A minibinder against a DUF4365 domain protein

The starting design is an 86-residue minibinder that lays one β-strand along a strand of its target, a DUF4365 domain-containing protein from a Chloroflexota bacterium.

Target sequence: MADASADRALSFVVEQLAQRDLMLFRPIGTSMEVDLAVRGGDGRYVEVRVRSAADGTRTFEVPRLRDRPNLFIVGVVWDGGAPSESWVLPAHVFDRFADGAPNGPRTLDLDADEAEPLGERLAVYKDRWALIAEFSKFHSTLSDPLALQVPLAMG

Starting design: MRRIRKIKRVRDPEIGELLVNVEGTRDDIIARIRNNGRLVGRMRVEYEEIPLYRVRLRRRTVYVRVYVDKDGDVSIIVLEEYRRRR

In silico complex, binder last:
Amino acid sequence: MADASADRALSFVVEQLAQRDLMLFRPIGTSMEVDLAVRGGDGRYVEVRVRSAADGTRTFEVPRLRDRPNLFIVGVVWDGGAPSESWVLPAHVFDRFADGAPNGPRTLDLDADEAEPLGERLAVYKDRWALIAEFSKFHSTLSDPLALQVPLAMG
Amino acid sequence: MRRIRKIKRVRDPEIGELLVNVEGTRDDIIARIRNNGRLVGRMRVEYEEIPLYRVRLRRRTVYVRVYVDKDGDVSIIVLEEYRRRR
Repeated sequence: MADASADRALSFVVEQLAQRDLMLFRPIGTSMEVDLAVRGGDGRYVEVRVRSAADGTRTFEVPRLRDRPNLFIVGVVWDGGAPSESWVLPAHVFDRFADGAPNGPRTLDLDADEAEPLGERLAVYKDRWALIAEFSKFHSTLSDPLALQVPLAMG
Repeated sequence: MRRIRKIKRVRDPEIGELLVNVEGTRDDIIARIRNNGRLVGRMRVEYEEIPLYRVRLRRRTVYVRVYVDKDGDVSIIVLEEYRRRR
């Protein structure tokens, strides 16, 4: 019934965010909109959907995306049963690059496009937990994913 | 401007059943949550404000977020703080 890989992905993301000085929240009951939420060090409120990549892939599926400025899709990629990559994607970035109809299931494949794989184009979002933890610092740049491709000193 | 009518039912083995019954404009709904809770965070983005309210219930403290998206759809999420880390 419950997907063990989804539970492990959520636990991993919680562990990563808990290492930062954040308040963490979980939905009461079953929620299809949010898997967890955080209040950042500056008091900002951020919501997170956690997706586990399908077995042997770097592909994330979201049954229904309801884009909003404070939403992140965090994808976990696995290697040998252990998390190997974390993709901290603002929801609008996921929405822009994902396949699928706007009101239906969406799929984002980091290996799409042989010439320039999507994962290379979106590399700025790999393991970038600071985008959530210091959300207000990056708010204006999160509306333009190309603006985040310039190397940043994230302290 | 737009009037909203929404009931959110949340069931949780630790909390039991919580009903959030809201009616009115977006501002009316937020005002009612504010009157029954305490603002503990917010995000001002684009054209909308997304407040997070702490609400004390009989046995628990919960946090409520009400969001009206650009299409006018209302989303109510009830949260609790993670109290234990591994």

Binder Val78, Glu80 and Tyr82 pair backbone to backbone with target Ile28, Arg26 and Leu24. Alongside, binder Leu52, Tyr63 and Leu79 gather around target Phe25, while binder Arg65 forms salt bridges with target Glu33 and Glu47. All structures and binding changes here come from computation, not measurement. Each round makes replacements in the parent, the best binder so far.

Round 1 is D12N+I50L. Binder Asp12 grazes target Ile28 and Gly29, and Ile50, in a binder loop, grazes target Tyr45 and Asn70. With both replacements in place, predicted binding is much stronger, and this becomes the parent. Binder Leu50 settles against target Asn70, while binder Asn12 stays peripheral. Leucine's shape may fit better, though the two effects cannot be separated.

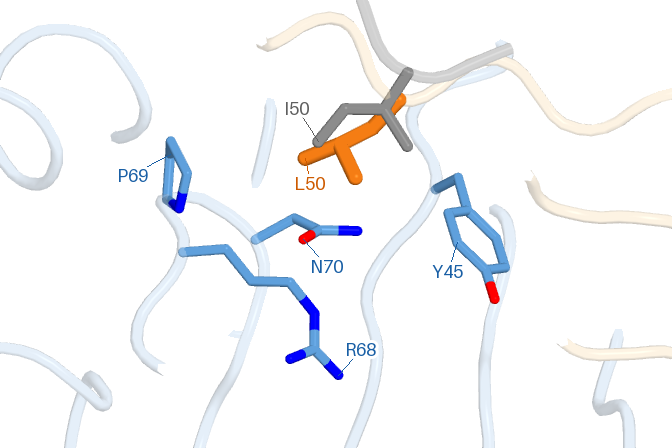
I50L near target Tyr45, Arg68, Pro69 and Asn70, with the old side chain gray, the new one orange and target residues blue. Throughout, dashed lines are the polar contacts of just the one model drawn; the text follows the consensus of the predictions, so the two can differ.

Round 2 puts V74Y+E80D in the pairing strand. Binder Val74 brushes target Arg66, and binder Glu80 lies against target Arg26 and Ile28. With these changes, the complex is expected to be far less stable. Binder Tyr74 finds no lasting partner, and binder Asp80 keeps its backbone bond but stops packing against target Arg26, perhaps because it is too short.

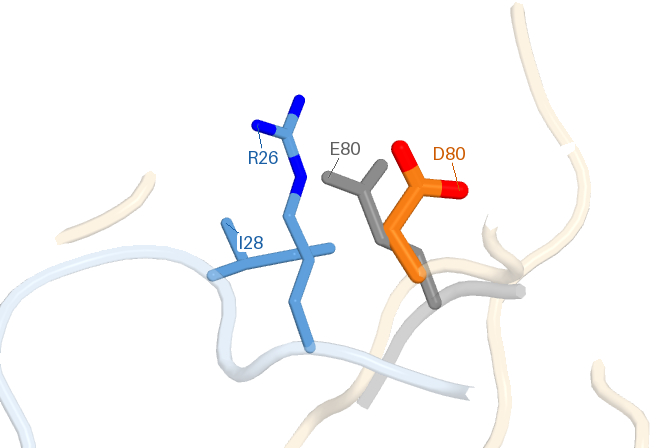
E80D beside target Arg26 and Ile28.

Round 3 alters binder loops with R26K+L52V. The binder's own Arg26 has no steady contact, whereas its Leu52 touches target Phe25 and Tyr45. I'd call this pair a predicted loser. Binder Val52 reaches only target Tyr45 and the binder shifts, suggesting that leucine's length helps span the two rings.

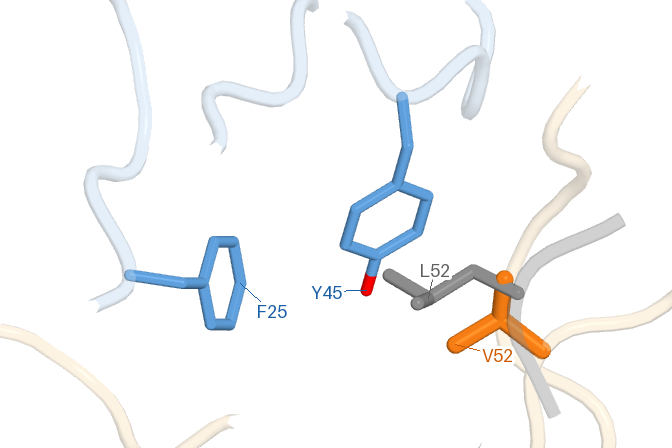
L52V with target Phe25 and Tyr45.

Round 4 is I77A+L79Y+E80F, all in the pairing strand. Binder Ile77 touches target Glu33 and Val34; binder Leu79 touches target Phe25, Arg26, Pro27 and Tyr45; binder Glu80 covers target Arg26 and Ile28. Predicted binding goes up, and all three pass into the parent. Binder Tyr79 trades target Tyr45 for Val34, Ala37 and a hydrogen bond to Glu47. Binder Phe80 keeps the glutamate's contacts, and binder Ala77 largely withdraws. The small alanine may make room for the tyrosine's broader packing, but the gain belongs to the set.

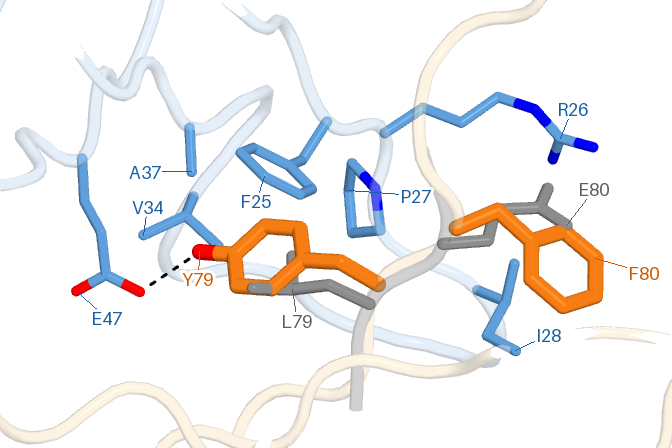
L79Y+E80F among target Phe25 through Ile28, Val34, Ala37 and Glu47.

Round 5 tries R65K+V78I. Binder Arg65 leans on target Tyr45 and pairs with target Glu47; binder Val78 packs and hydrogen-bonds with target Ile28. In this variant, computed recognition is far poorer. No reliable arrangement of the complex emerges, so contacts cannot explain why.

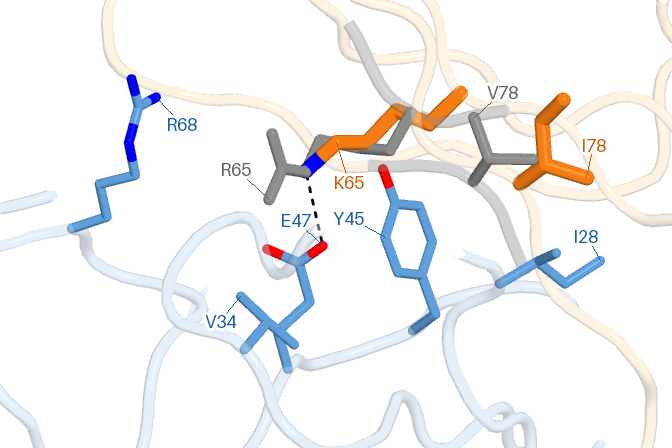
R65K+V78I with target Ile28, Val34, Tyr45, Glu47 and Arg68.

Round 6 is V10Y+N12Q+F80Y. Binder Val10 rests on target Ile28 and Gly29, binder Asn12 skims that isoleucine, and binder Phe80 covers target Arg26 and Ile28. With these in place, modelled binding is much weaker. Binder Tyr10 loses target Gly29, while the other two keep their contacts. Binder Leu50 and Leu52 also lose some packing, so the added bulk may disturb the seating.

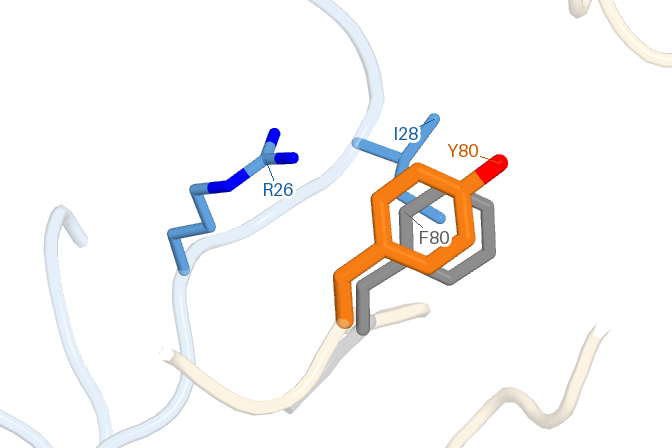
F80Y next to target Arg26 and Ile28.

Round 7 brings V78L+Y79F. Binder Val78 sits on target Ile28, and binder Tyr79 spans the patch from target Phe25 to Glu47. Given this pair, the complex is predicted to be far less stable. Binder Phe79 loses target Glu47; binder Leu78 keeps its contacts, but the binder moves and its Val10 loses its packing. The longer leucine might contribute to that movement.

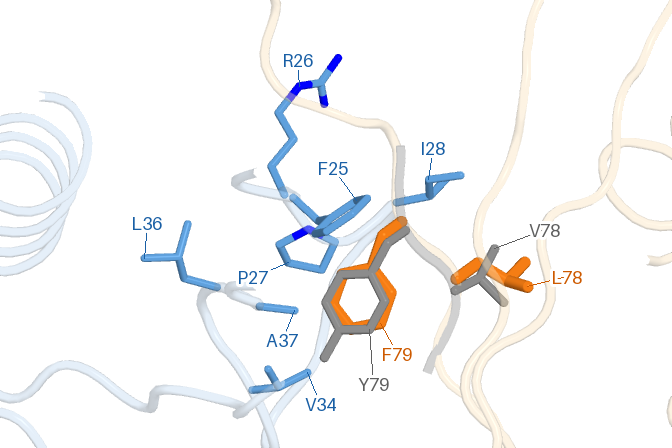
V78L+Y79F amid target Phe25 through Ile28, Val34, Leu36 and Ala37.

Round 8 is I15R+P51G. Binder Ile15 only brushes target Ile28, as binder Pro51 does target Tyr45. On the prediction, I'd count this a loss. Binder Arg15 finds no steady partner, and binder Leu50 loses its backbone bond and packing with target Tyr45. Glycine may leave that loop too flexible.

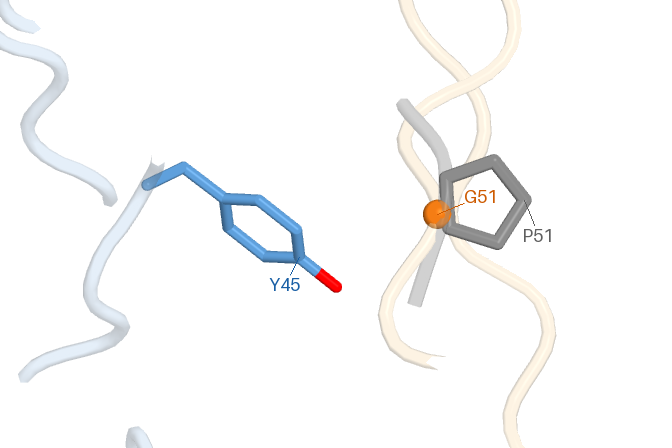
P51G beside target Tyr45.

Round 9 combines R65H+Y79S+F80L. Binder Arg65 and Tyr79 both engage target Glu47, and binder Phe80 lies over target Arg26 and Ile28. Computed binding drops sharply. Binder His65 lacks the salt bridge, binder Ser79 hardly reaches the target, and binder Leu80 stops packing against target Arg26. The smaller side chains probably leave the interface underfilled.

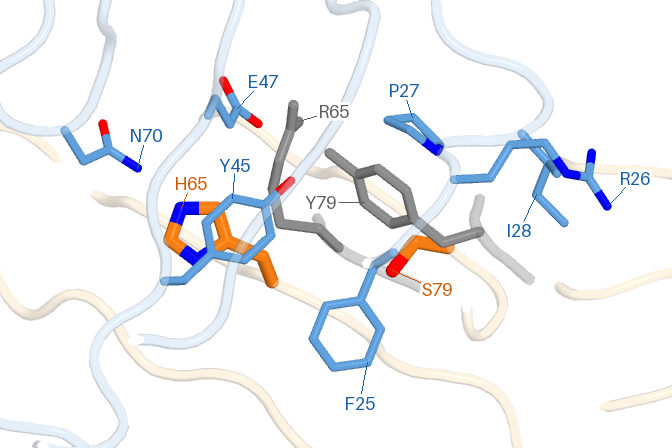
R65H+Y79S with target Phe25 through Ile28, Tyr45, Glu47 and Asn70.

Round 10 is S75N+Y79F. The hydroxyl-bearing binder residues Ser75 and Tyr79 hydrogen-bond to target Glu33 and Glu47, respectively. Predicted recognition is much poorer in this variant. The binder cannot be placed with confidence, so blaming the removal of both hydroxyls is only a guess.

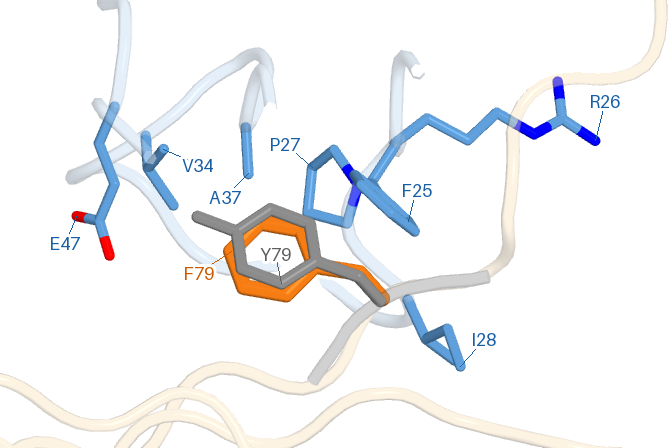
Y79F with target Phe25 through Ile28, Val34, Ala37 and Glu47.

Round 11 tries Y67F+Y79F+Y82V. Binder Tyr67 rests on target Arg68, binder Tyr79 reaches target Glu47, and binder Tyr82 covers target Val14, Leu24, Phe25 and Arg26. With all three in place, expected binding is far weaker. Again there is no trustworthy complex to inspect, though shrinking binder Tyr82 is the most drastic change.

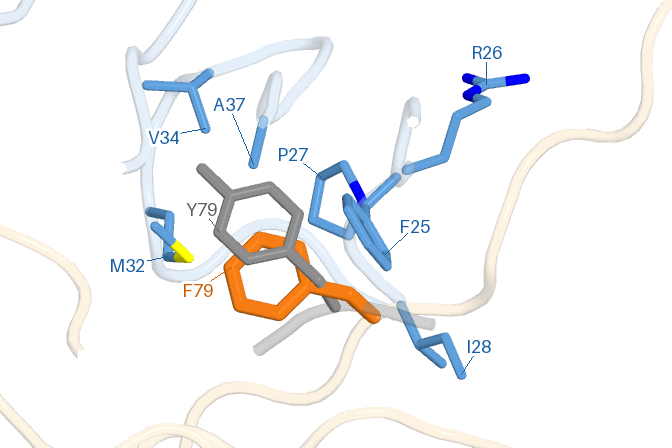
Y79F near target Phe25 through Ile28, Met32, Val34 and Ala37.

Round 12 is L50P+Y79F. Binder Leu50 touches target Tyr45, Pro69 and Asn70, and binder Tyr79 bonds to target Glu47. If the binder acquires both, the complex is predicted to be about as stable as before, and the parent stays. Binder Pro50 keeps only the backbone bond to target Tyr45, and binder Phe79 keeps everything except target Glu47. The hydroxyl thus seems dispensable here, although a new salt bridge from binder Glu49 to target Arg44 may compensate.

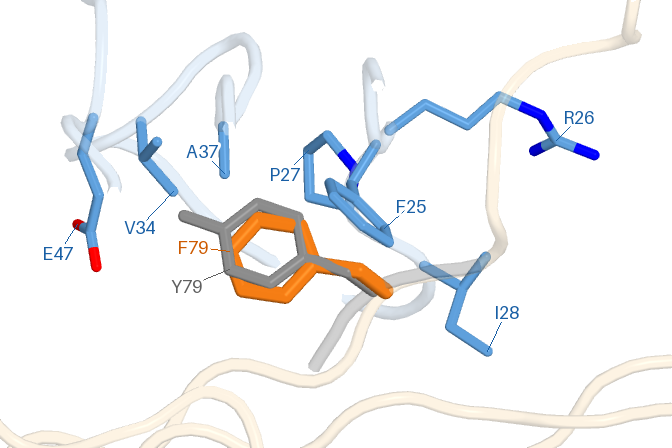
Y79F among target Phe25 through Ile28, Val34, Ala37 and Glu47.

Round 13 places D73E+S75N+A77E along the pairing strand. Binder Asp73 pairs with target Arg66, binder Ser75 bonds to target Glu33, and binder Ala77 skims target Val34 and Glu47. I'd call the set a loser for predicted binding. Binder Glu73 keeps the salt bridge, but binder Asn75 loses the serine's bond. Binder Glu77 bonds to target Ser31, yet probably sits uncomfortably near target Glu33 and Glu47.

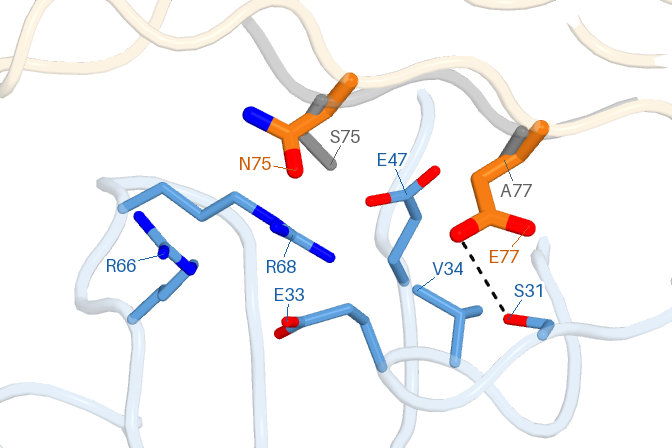
S75N+A77E with target Ser31, Glu33, Val34, Glu47, Arg66 and Arg68.

Round 14 is K8R+P51E+Y63L. Binder Lys8 bonds to the backbone of target Thr30, binder Pro51 grazes target Tyr45, and binder Tyr63 meets target Phe25. Modelled binding falls steeply. Binder Arg8 loses the bond and binder Glu51 has no steady contact, while binder Leu63 touches target Phe25 and Tyr45. The binder shifts and its Leu50 releases target Tyr45, so several small disruptions may be adding up.

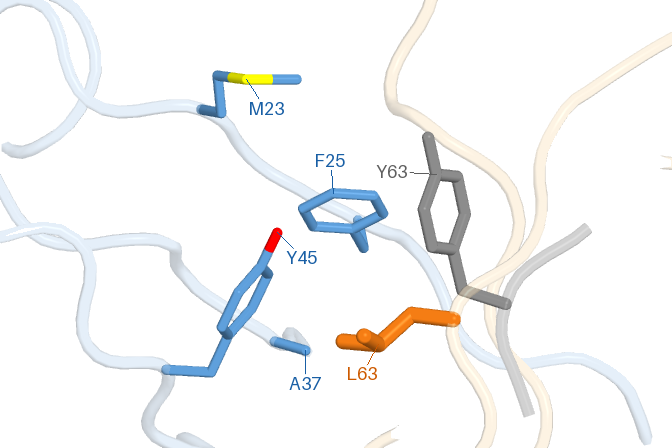
Y63L near target Met23, Phe25, Ala37 and Tyr45.

Round 15 brings P51E+D73E+F80E. Binder Pro51 lies at the edge of target Tyr45, binder Asp73 pairs with target Arg66, and binder Phe80 covers target Arg26 and Ile28. This variant's computed recognition is far poorer. Binder Glu80 gains a salt bridge to target Arg26, and binder Glu51 a backbone bond to target Tyr45. However, binder Glu73 disengages and binder Lys8 and Val10 lose their holds, which may outweigh those gains.

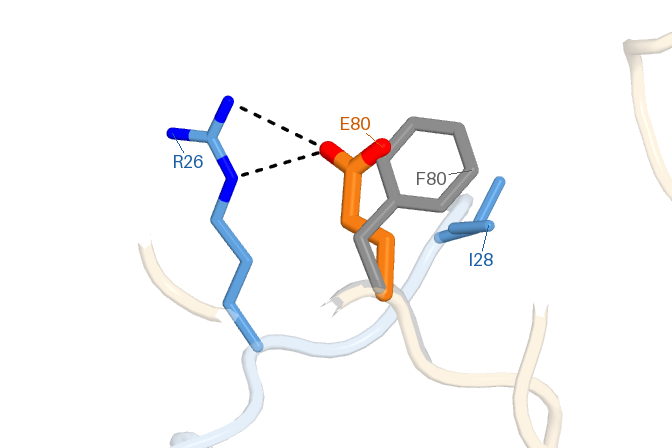
F80E beside target Arg26 and Ile28.

Round 16 is V62F+V78I+Y82V. Binder Val62 brushes target Ile28, binder Val78 packs against it, and binder Tyr82 covers target Val14 and Leu24 through Arg26. With these in place, predicted binding is much weaker. No dependable placement is available to explain it, though V78I and Y82V each appear in an earlier variant with the same problem.

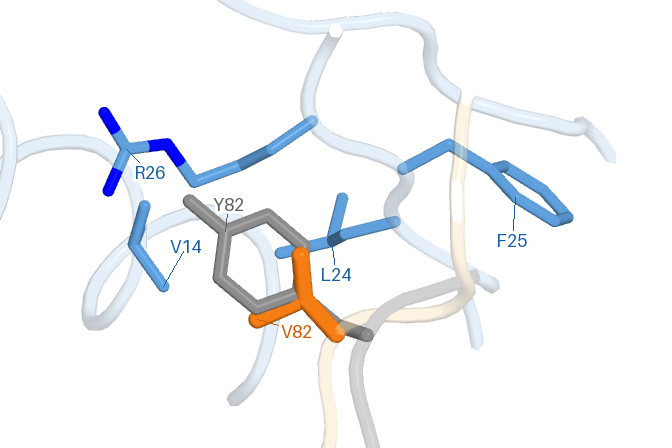
Y82V with target Val14, Leu24, Phe25 and Arg26.

The best design is the one from round 4, carrying D12N+I50L+I77A+L79Y+E80F. Its interface is confidently modelled, and it is predicted to bind far better than the start.

Final design: MRRIRKIKRVRNPEIGELLVNVEGTRDDIIARIRNNGRLVGRMRVEYEELPLYRVRLRRRTVYVRVYVDKDGDVSIAVYFEYRRRR

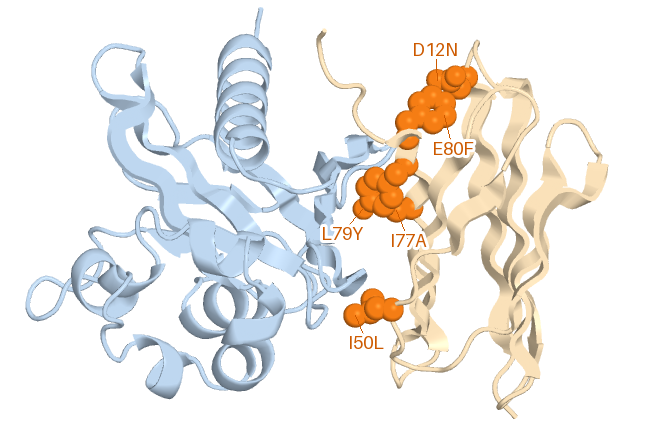
The whole final complex, with the target pale blue, the binder pale orange and side chains that differ from the start as orange spheres.

The predictions favor a binder strand paired with target Leu24, Arg26 and Ile28, with broad side chains covering the surrounding surface. On the binder, that means valine at 78, phenylalanine at 80, tyrosine at 82, and an aromatic ring at 79 alongside a small residue at 77. The ring at 79 appears to matter more than its hydroxyl. Binder Leu50, Leu52 and Tyr63 extend the packing over target Phe25, Tyr45 and Asn70, while binder Val10 covers target Ile28 and Gly29. The favored polar partners are binder Arg65 for target Glu47, binder Ser75 for target Glu33, binder Asp73 for target Arg66, and binder Lys8 for the backbone of target Thr30.

Since every replacement comes in company, these individual preferences remain inferences. With that caution, the predictions argue against shortening binder positions 52, 65, 79, 80 or 82, enlarging 10, 75 or 78, giving up the proline at 51, or placing an acid at 77 near the target's glutamates.